The binder covers a surface made of a helix, the loop leading into it and two glycine-containing loop segments. The target is a response regulator receiver protein, and the binder is a nanobody, whose three variable loops are called CDR1, CDR2 and CDR3.

Target sequence: MNKTEILVVGRHEQILETVVRLINNNPEWHGVGALTNAEAIQLFNHEVFDLVLLSSGIDKTEENDLRAYFIDHRPNTLIVQHYGGGSGLLTAEIYEALKNKQ

Starting nanobody: EVQLVESGGGVVQPGGSLRLSCAASGFTFSILLEYWYRQAAGIERELIASIYDDGRLKYADSVKGRFTISRDNSENTMYLQMNSLRAEDTGLYYCVKWFMSLDDSDDLDEVWGQGTLVTVSS

This is the structural model for those sequences.
Amino acid sequence: MNKTEILVVGRHEQILETVVRLINNNPEWHGVGALTNAEAIQLFNHEVFDLVLLSSGIDKTEENDLRAYFIDHRPNTLIVQHYGGGSGLLTAEIYEALKNKQ
Amino acid sequence: EVQLVESGGGVVQPGGSLRLSCAASGFTFSILLEYWYRQAAGIERELIASIYDDGRLKYADSVKGRFTISRDNSENTMYLQMNSLRAEDTGLYYCVKWFMSLDDSDDLDEVWGQGTLVTVSS
């Protein structure tokens, strides 16, 4: 069974670790986290991701750089801003993002 | 249930100063990360300042040297001191905080305030 591959990019280690752990509790998903643009790009180059979640707290320049890189290299990558609602809404946000994938 | 209340917005002349406040309530949460975002009409929100639970501070280049983020943990209040204000600083300013439940570290919540309006005009 192929899992949905999810890259989470954030700036706070404990928040990122918790989000990734919650994603990995779902047997249909596999999540990995990055704290910096360099880490995110390195992971993106070595794995194929179905979804990239961008946490709040990433400045606009860094966000634009990531979006440009990801779309240029794999234009079908779904990139979604994760704007809170807490850990209880994370699963629903991911399912909603994946539901809208074409 | 946590709510954020912003205050301190208003009308100010260029070169002036304002101090924004963002207060939170609740005894069962830890605050992990706090932000100020701003949004001018027709433009996407801009992250302008962050303060981490370990004390790290981060500022957008557009506000460095003019704005200072701080907090008072005894009152669960975050501040944004805005100096040398410019017309480009006009916008709606949102405070944002990440909370973690003291009883369950997997129970995270990102809460946004309603925003406080800052207008910089002659």

All structures and outcomes here come from computational prediction, and none has been checked by experiment. Numbering runs sequentially along each chain and follows no antibody scheme. Each candidate adds substitutions to the best nanobody so far, the current lead, and is compared with it.

## Candidate 1

What does F99L+E110A do in CDR3?

Predicted stability stays about the same, so the starting design remains the current lead. Binder position 99 makes no lasting target contact as either residue. Binder Glu110 hydrogen-bonds to target Ser56 and the backbone of Gly84, whereas alanine only grazes the target's Gly84 to Gly86 loop. Those hydrogen bonds appear dispensable here.

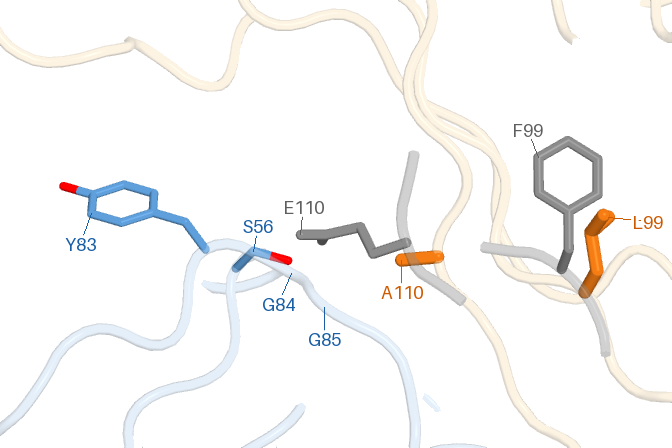
F99L+E110A, with old side chains in gray, new ones in orange, and target Ser56, Tyr83, Gly84 and Gly85 in blue. Each close-up shows one of several predicted models, with close polar atoms joined by dashes; only those that persist from model to model count as bonds in the text.

## Candidate 2

How does L108E, also in CDR3, fare?

It is predicted to destabilize the complex and is dropped. Binder Leu108 rests against target Ile15 and Thr18 while its backbone hydrogen-bonds to target Ser87. The variant cannot be placed reliably, but a likely cost is putting a carboxylate, which prefers water, against a largely nonpolar patch.

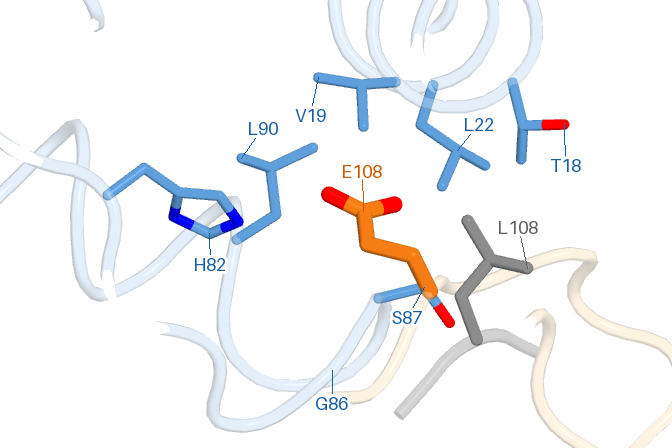
L108E overlaid on the current lead's pose, near target Thr18, Val19, Leu22 and Ser87.

## Candidate 3

What follows when D106R+D107R reverses two CDR3 charges?

A large destabilization is predicted, and the current lead stands. Binder Asp106 forms a salt bridge with target Arg21 and touches Leu22, while binder Asp107 only brushes target Ser87. The arginines' positions are uncertain. Repulsion from target Arg21 is plausible, though this pair cannot apportion the loss.

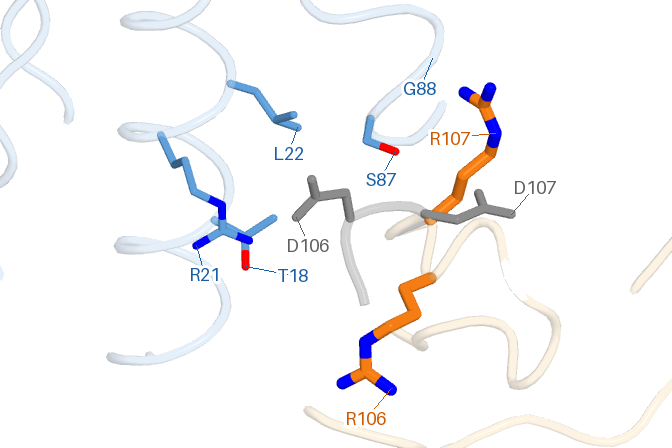
D106R+D107R overlaid on the current lead's pose, near target Arg21, Leu22 and Ser87.

## Candidate 4

Y52D+W98K exchanges aromatic residues in CDR2 and CDR3 for charged ones. With what result?

The pair is predicted to destabilize the complex severely and is discarded. Binder Tyr52 lies against target Arg11 and His12, and binder Trp98 against target Ile15. No dependable arrangement emerges for the variant. Losing broad packing surfaces probably hurts, but either substitution could dominate.

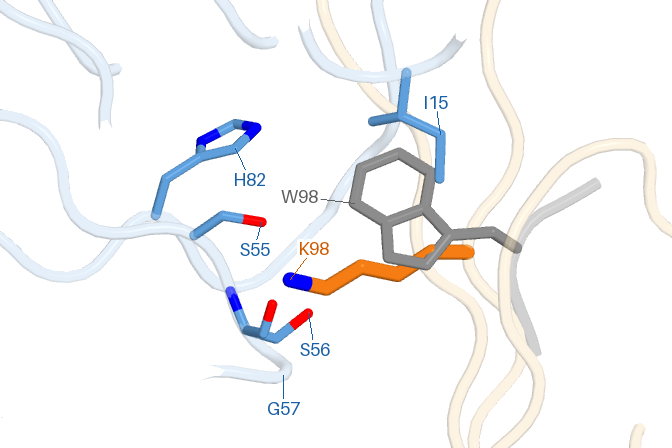
W98K overlaid on the current lead's pose, near target Ile15, Ser56 and His82.

## Candidate 5

How does the complex respond to Y52W+D53I in CDR2?

It is strongly destabilized in the prediction, so neither substitution is kept. Binder Tyr52 and Asp53 both meet target His12, the first by packing and the second through a hydrogen bond. Isoleucine's side chain cannot make that bond, and tryptophan may fit poorly in tyrosine's place, although the new geometry is unresolved.

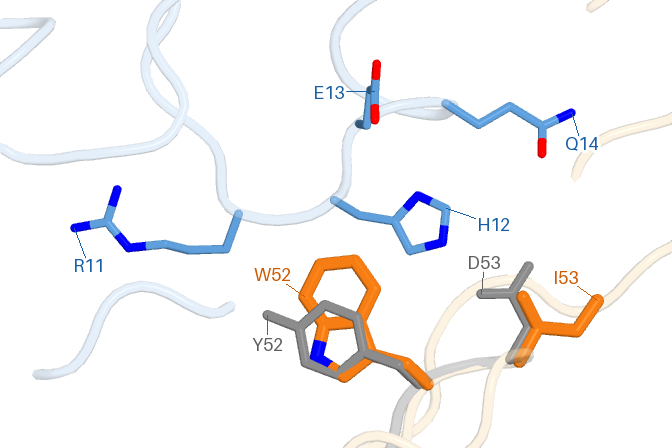
Y52W+D53I overlaid on the current lead's pose, near target Arg11, His12, Glu13 and Gln14.

## Candidate 6

What is the effect of L32N+W98L, spanning CDR1 and CDR3?

This candidate is predicted to destabilize the complex greatly and is set aside. Binder Leu32 covers target His12 and Ile15, and binder Trp98 also meets Ile15. The new contacts are uncertain, but polar asparagine and the smaller leucine could together leave that isoleucine poorly covered.

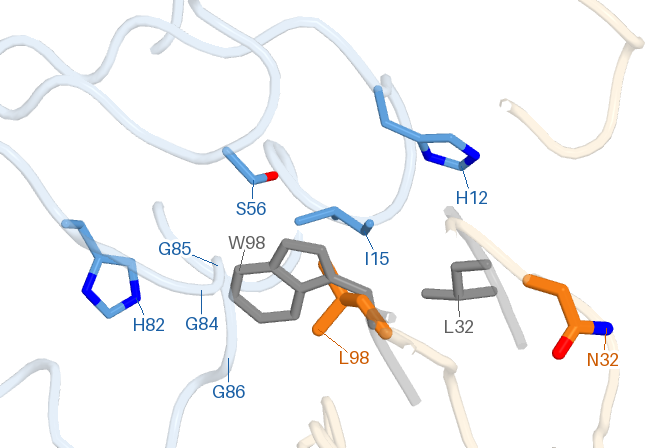
L32N+W98L with target His12, Ile15, Ser56 and His82.

## Candidate 7

Where does the single CDR1 substitution L33K rank?

It falls far below the current lead, with a large predicted destabilization, and is dropped. Binder Leu33 sits against target His12 and Ile15. Lysine has no trustworthy placement, and its charge is presumably costly to bury where leucine's hydrocarbon fits.

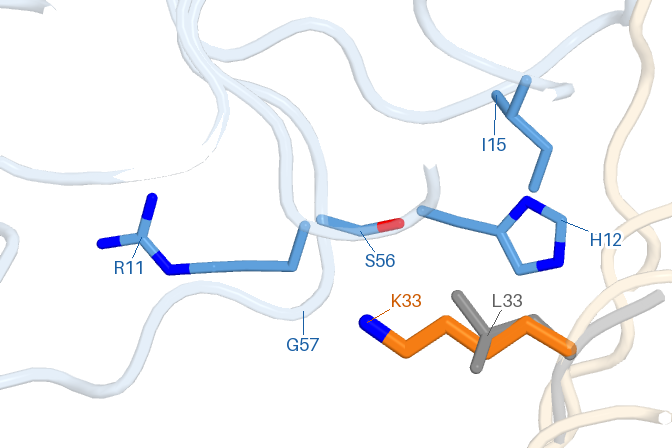
L33K overlaid on the current lead's pose, near target His12, Ile15 and Ser56.

## Candidate 8

What does D106K do on its own?

It is predicted to destabilize the complex, so aspartate stays. Although the variant's pose is uncertain, lysine cannot replace binder Asp106 in a salt bridge with target Arg21. Together with candidate 3, this suggests that positive charge is unwelcome here.

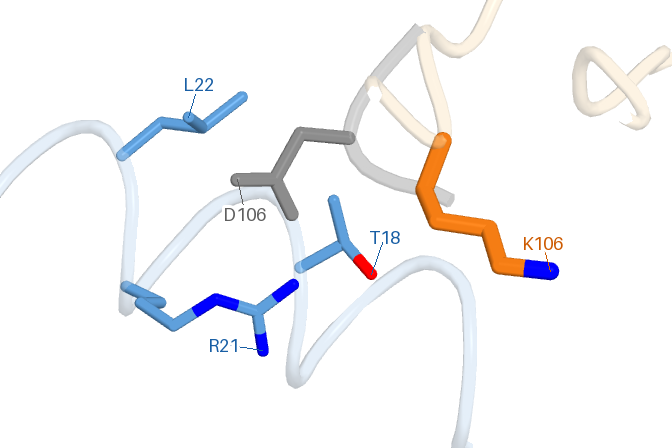
D106K overlaid on the current lead's pose, near target Thr18, Arg21 and Leu22.

## Candidate 9

How does K58H in CDR2 compare?

It is predicted to stabilize the complex and becomes the current lead. Binder Lys58 forms a salt bridge with target Glu62 but also sits near the positive target Arg11. Histidine instead contacts and hydrogen-bonds to target Asp59. Being mostly neutral, it probably relieves repulsion, which together with the new bond may outweigh the lost bridge.

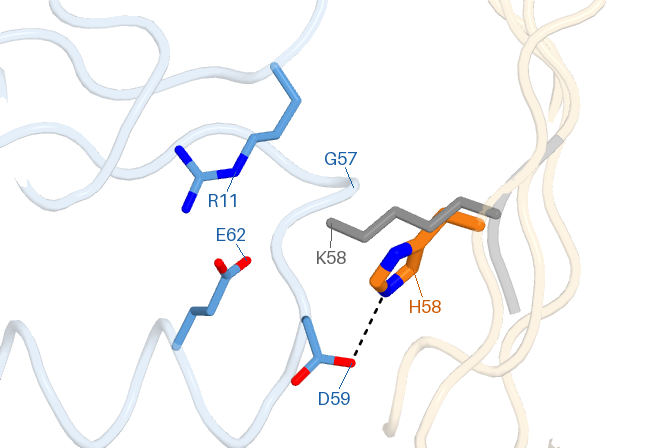
K58H with target Arg11, Gly57, Asp59 and Glu62.

## Candidate 10

What comes of T28N+Y35I in CDR1?

The prediction is a more stable complex, and both substitutions carry forward. Binder position 28 has no persistent contact before or after. In the current lead, binder Tyr35 hydrogen-bonds to target Ser56 and presses on Ser56 and Gly57, which isoleucine scarcely reaches.

Nearby contacts shift: binder Leu47 gains target Asp59 and binder Arg56 bonds to the backbone of target Arg11, while binder Leu33 loses target His12 and binder Tyr37 loses its bond to target Gly57. Removing the bulky ring may let the interface settle differently, but the contacts do not clearly explain the gain, and neither substitution is tested alone.

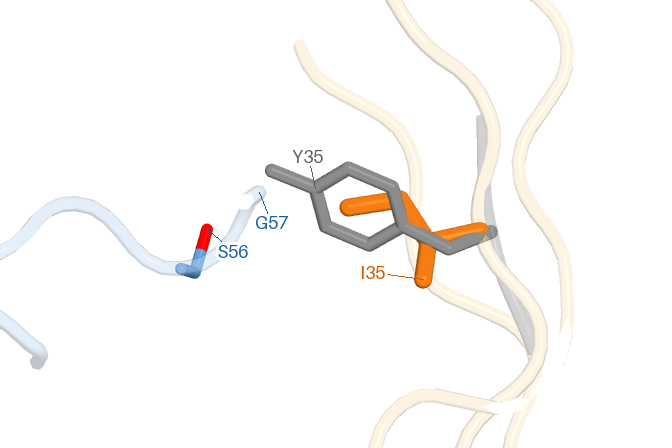
Y35I with target Ser56 and Gly57.

## Candidate 11

R56G+E110T shortens side chains in CDR2 and CDR3. What happens?

Predicted stability is essentially unchanged, and the pair is not adopted. Glycine gives up binder Arg56's bond to target Arg11. Threonine trades binder Glu110's bond to target Ser56 for contact with target Gly84 and Gly85, including a hydrogen bond to the latter's backbone. Elsewhere binder Leu33 gains packing while binder Asp106 loses its salt bridge, so gains and losses may cancel.

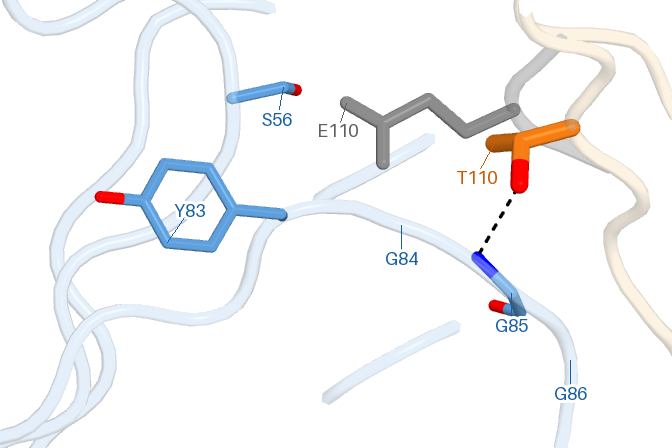
E110T with target Ser56, Gly84, Gly85 and Gly86.

## Candidate 12

What does S30R+I35L do in CDR1?

The pair is predicted to stabilize the complex, making this the current lead. Binder Arg30 hydrogen-bonds to target Gln14, where serine has no regular partner. Binder Leu35 packs against target Ser56 and Gly57, perhaps because leucine branches farther from the backbone than isoleucine. Binder Leu33 and Tyr37 also recover their contacts with target His12 and Gly57, though binder Arg56 releases target Arg11. Either substitution, or both, could supply the gain.

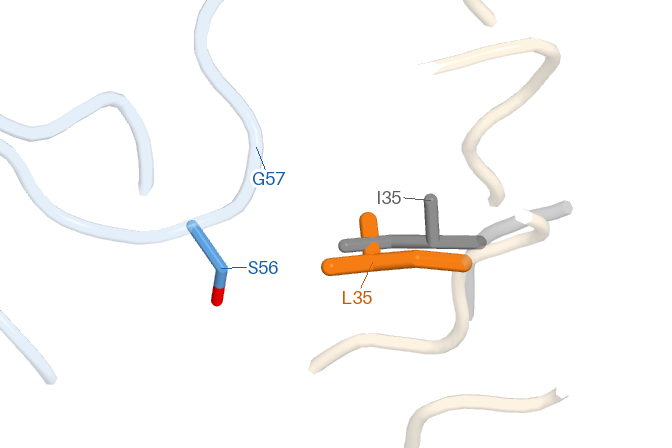
I35L with target Ser56 and Gly57.

## Candidate 13

How does R30Y+D109E, in CDR1 and CDR3, affect the complex?

It is predicted to be about neutral, so the current lead stays. Tyrosine loses binder Arg30's bond to target Gln14. Binder Glu109 leans on target Gly86, which the shorter aspartate only skims. The two effects may offset each other, or both may be small.

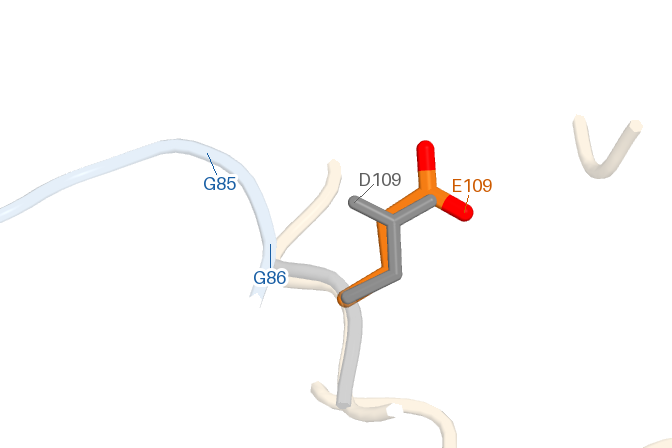
D109E with target Gly85 and Gly86.

## Candidate 14

What about R30K alone?

The complex is neither stabilized nor destabilized appreciably in the prediction, and arginine is retained. Lysine keeps the charge but loses the bond to target Gln14. That bond therefore seems to add little, which points toward Leu35 as the source of candidate 12's gain without proving it.

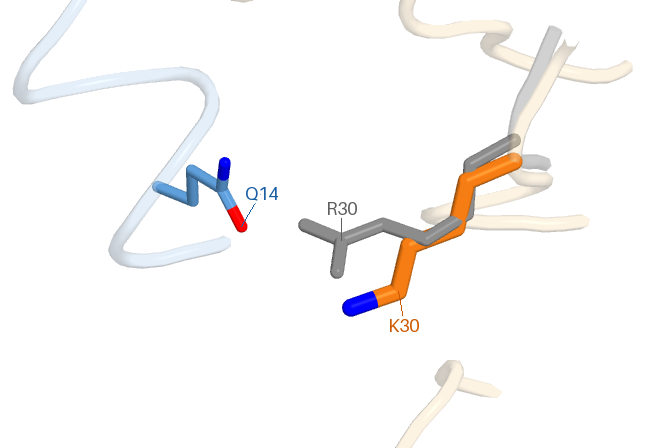
R30K with target Gln14.

## Candidate 15

What changes with H58N in CDR2?

Computed stability holds about level, and histidine stays. Asparagine loses the contacts with target Asp59, and a salt bridge between binder Arg56 and target Glu13 also disappears. Since the Asp59 bond seems expendable, candidate 9's benefit more likely comes from removing lysine's charge near target Arg11.

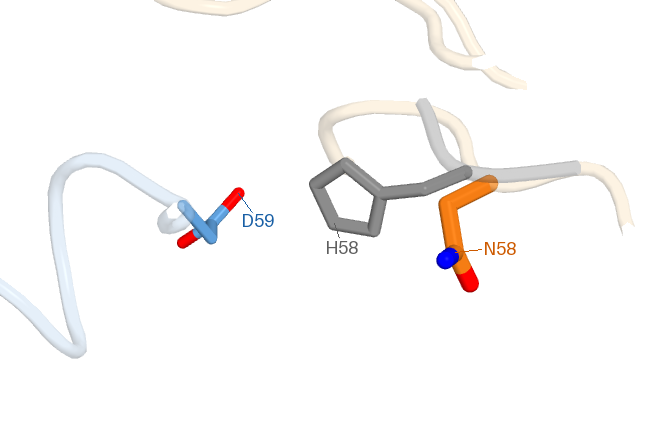
H58N with target Asp59.

## Candidate 16

How does L35G+D109K, in CDR1 and CDR3, turn out?

It is predicted to destabilize the complex sharply and is rejected. Glycine removes binder Leu35's packing against target Ser56 and Gly57, while binder position 109 stays in glancing contact with target Gly85 and Gly86. Binder Leu47 also loses target Ile58, and binder Glu110 loses its bonds to the backbone of target Gly84 and Gly85. The missing leucine is a plausible cause, but the charge reversal may contribute.

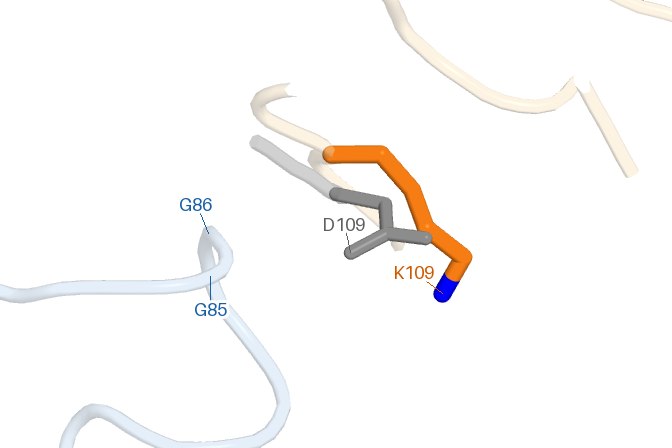
D109K with target Gly85 and Gly86.

## What this target wants

The best design is candidate 12, which differs from the start by T28N+S30R+Y35L+K58H. It is predicted to form a far more stable complex, with a confidently modelled interface.

Final nanobody: EVQLVESGGGVVQPGGSLRLSCAASGFNFRILLELWYRQAAGIERELIASIYDDGRLHYADSVKGRFTISRDNSENTMYLQMNSLRAEDTGLYYCVKWFMSLDDSDDLDEVWGQGTLVTVSS

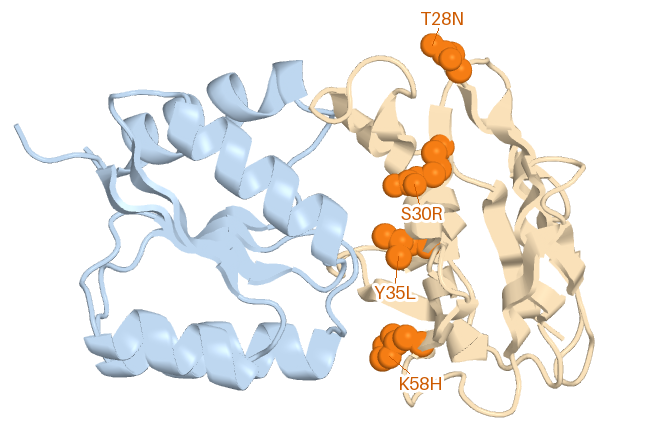
The whole final complex, with the target in pale blue, the binder in pale orange and the side chains that differ from the start as orange spheres.

The predictions favor nonpolar cover over target His12, Ile15 and Thr18, supplied by binder Leu32, Leu33, Trp98 and Leu108. Single substitutions support this at positions 33 and 108, while the evidence for 32 and 98, and for keeping binder Tyr52 and Asp53 beside target His12, comes from pairs.

They also favor aspartate at binder position 106, facing target Arg21, and a neutral polar residue, histidine or asparagine, at binder position 58. At binder position 35, the best design sets a medium-sized leucine against target Ser56 and Gly57. Binder positions 30, 99 and 110 appear more tolerant, even when hydrogen bonds are lost.

The changes to avoid, by these predictions, are charges in the nonpolar patch, positive side chains near target Arg11 or Arg21, and probably removal of the side chain at binder position 35.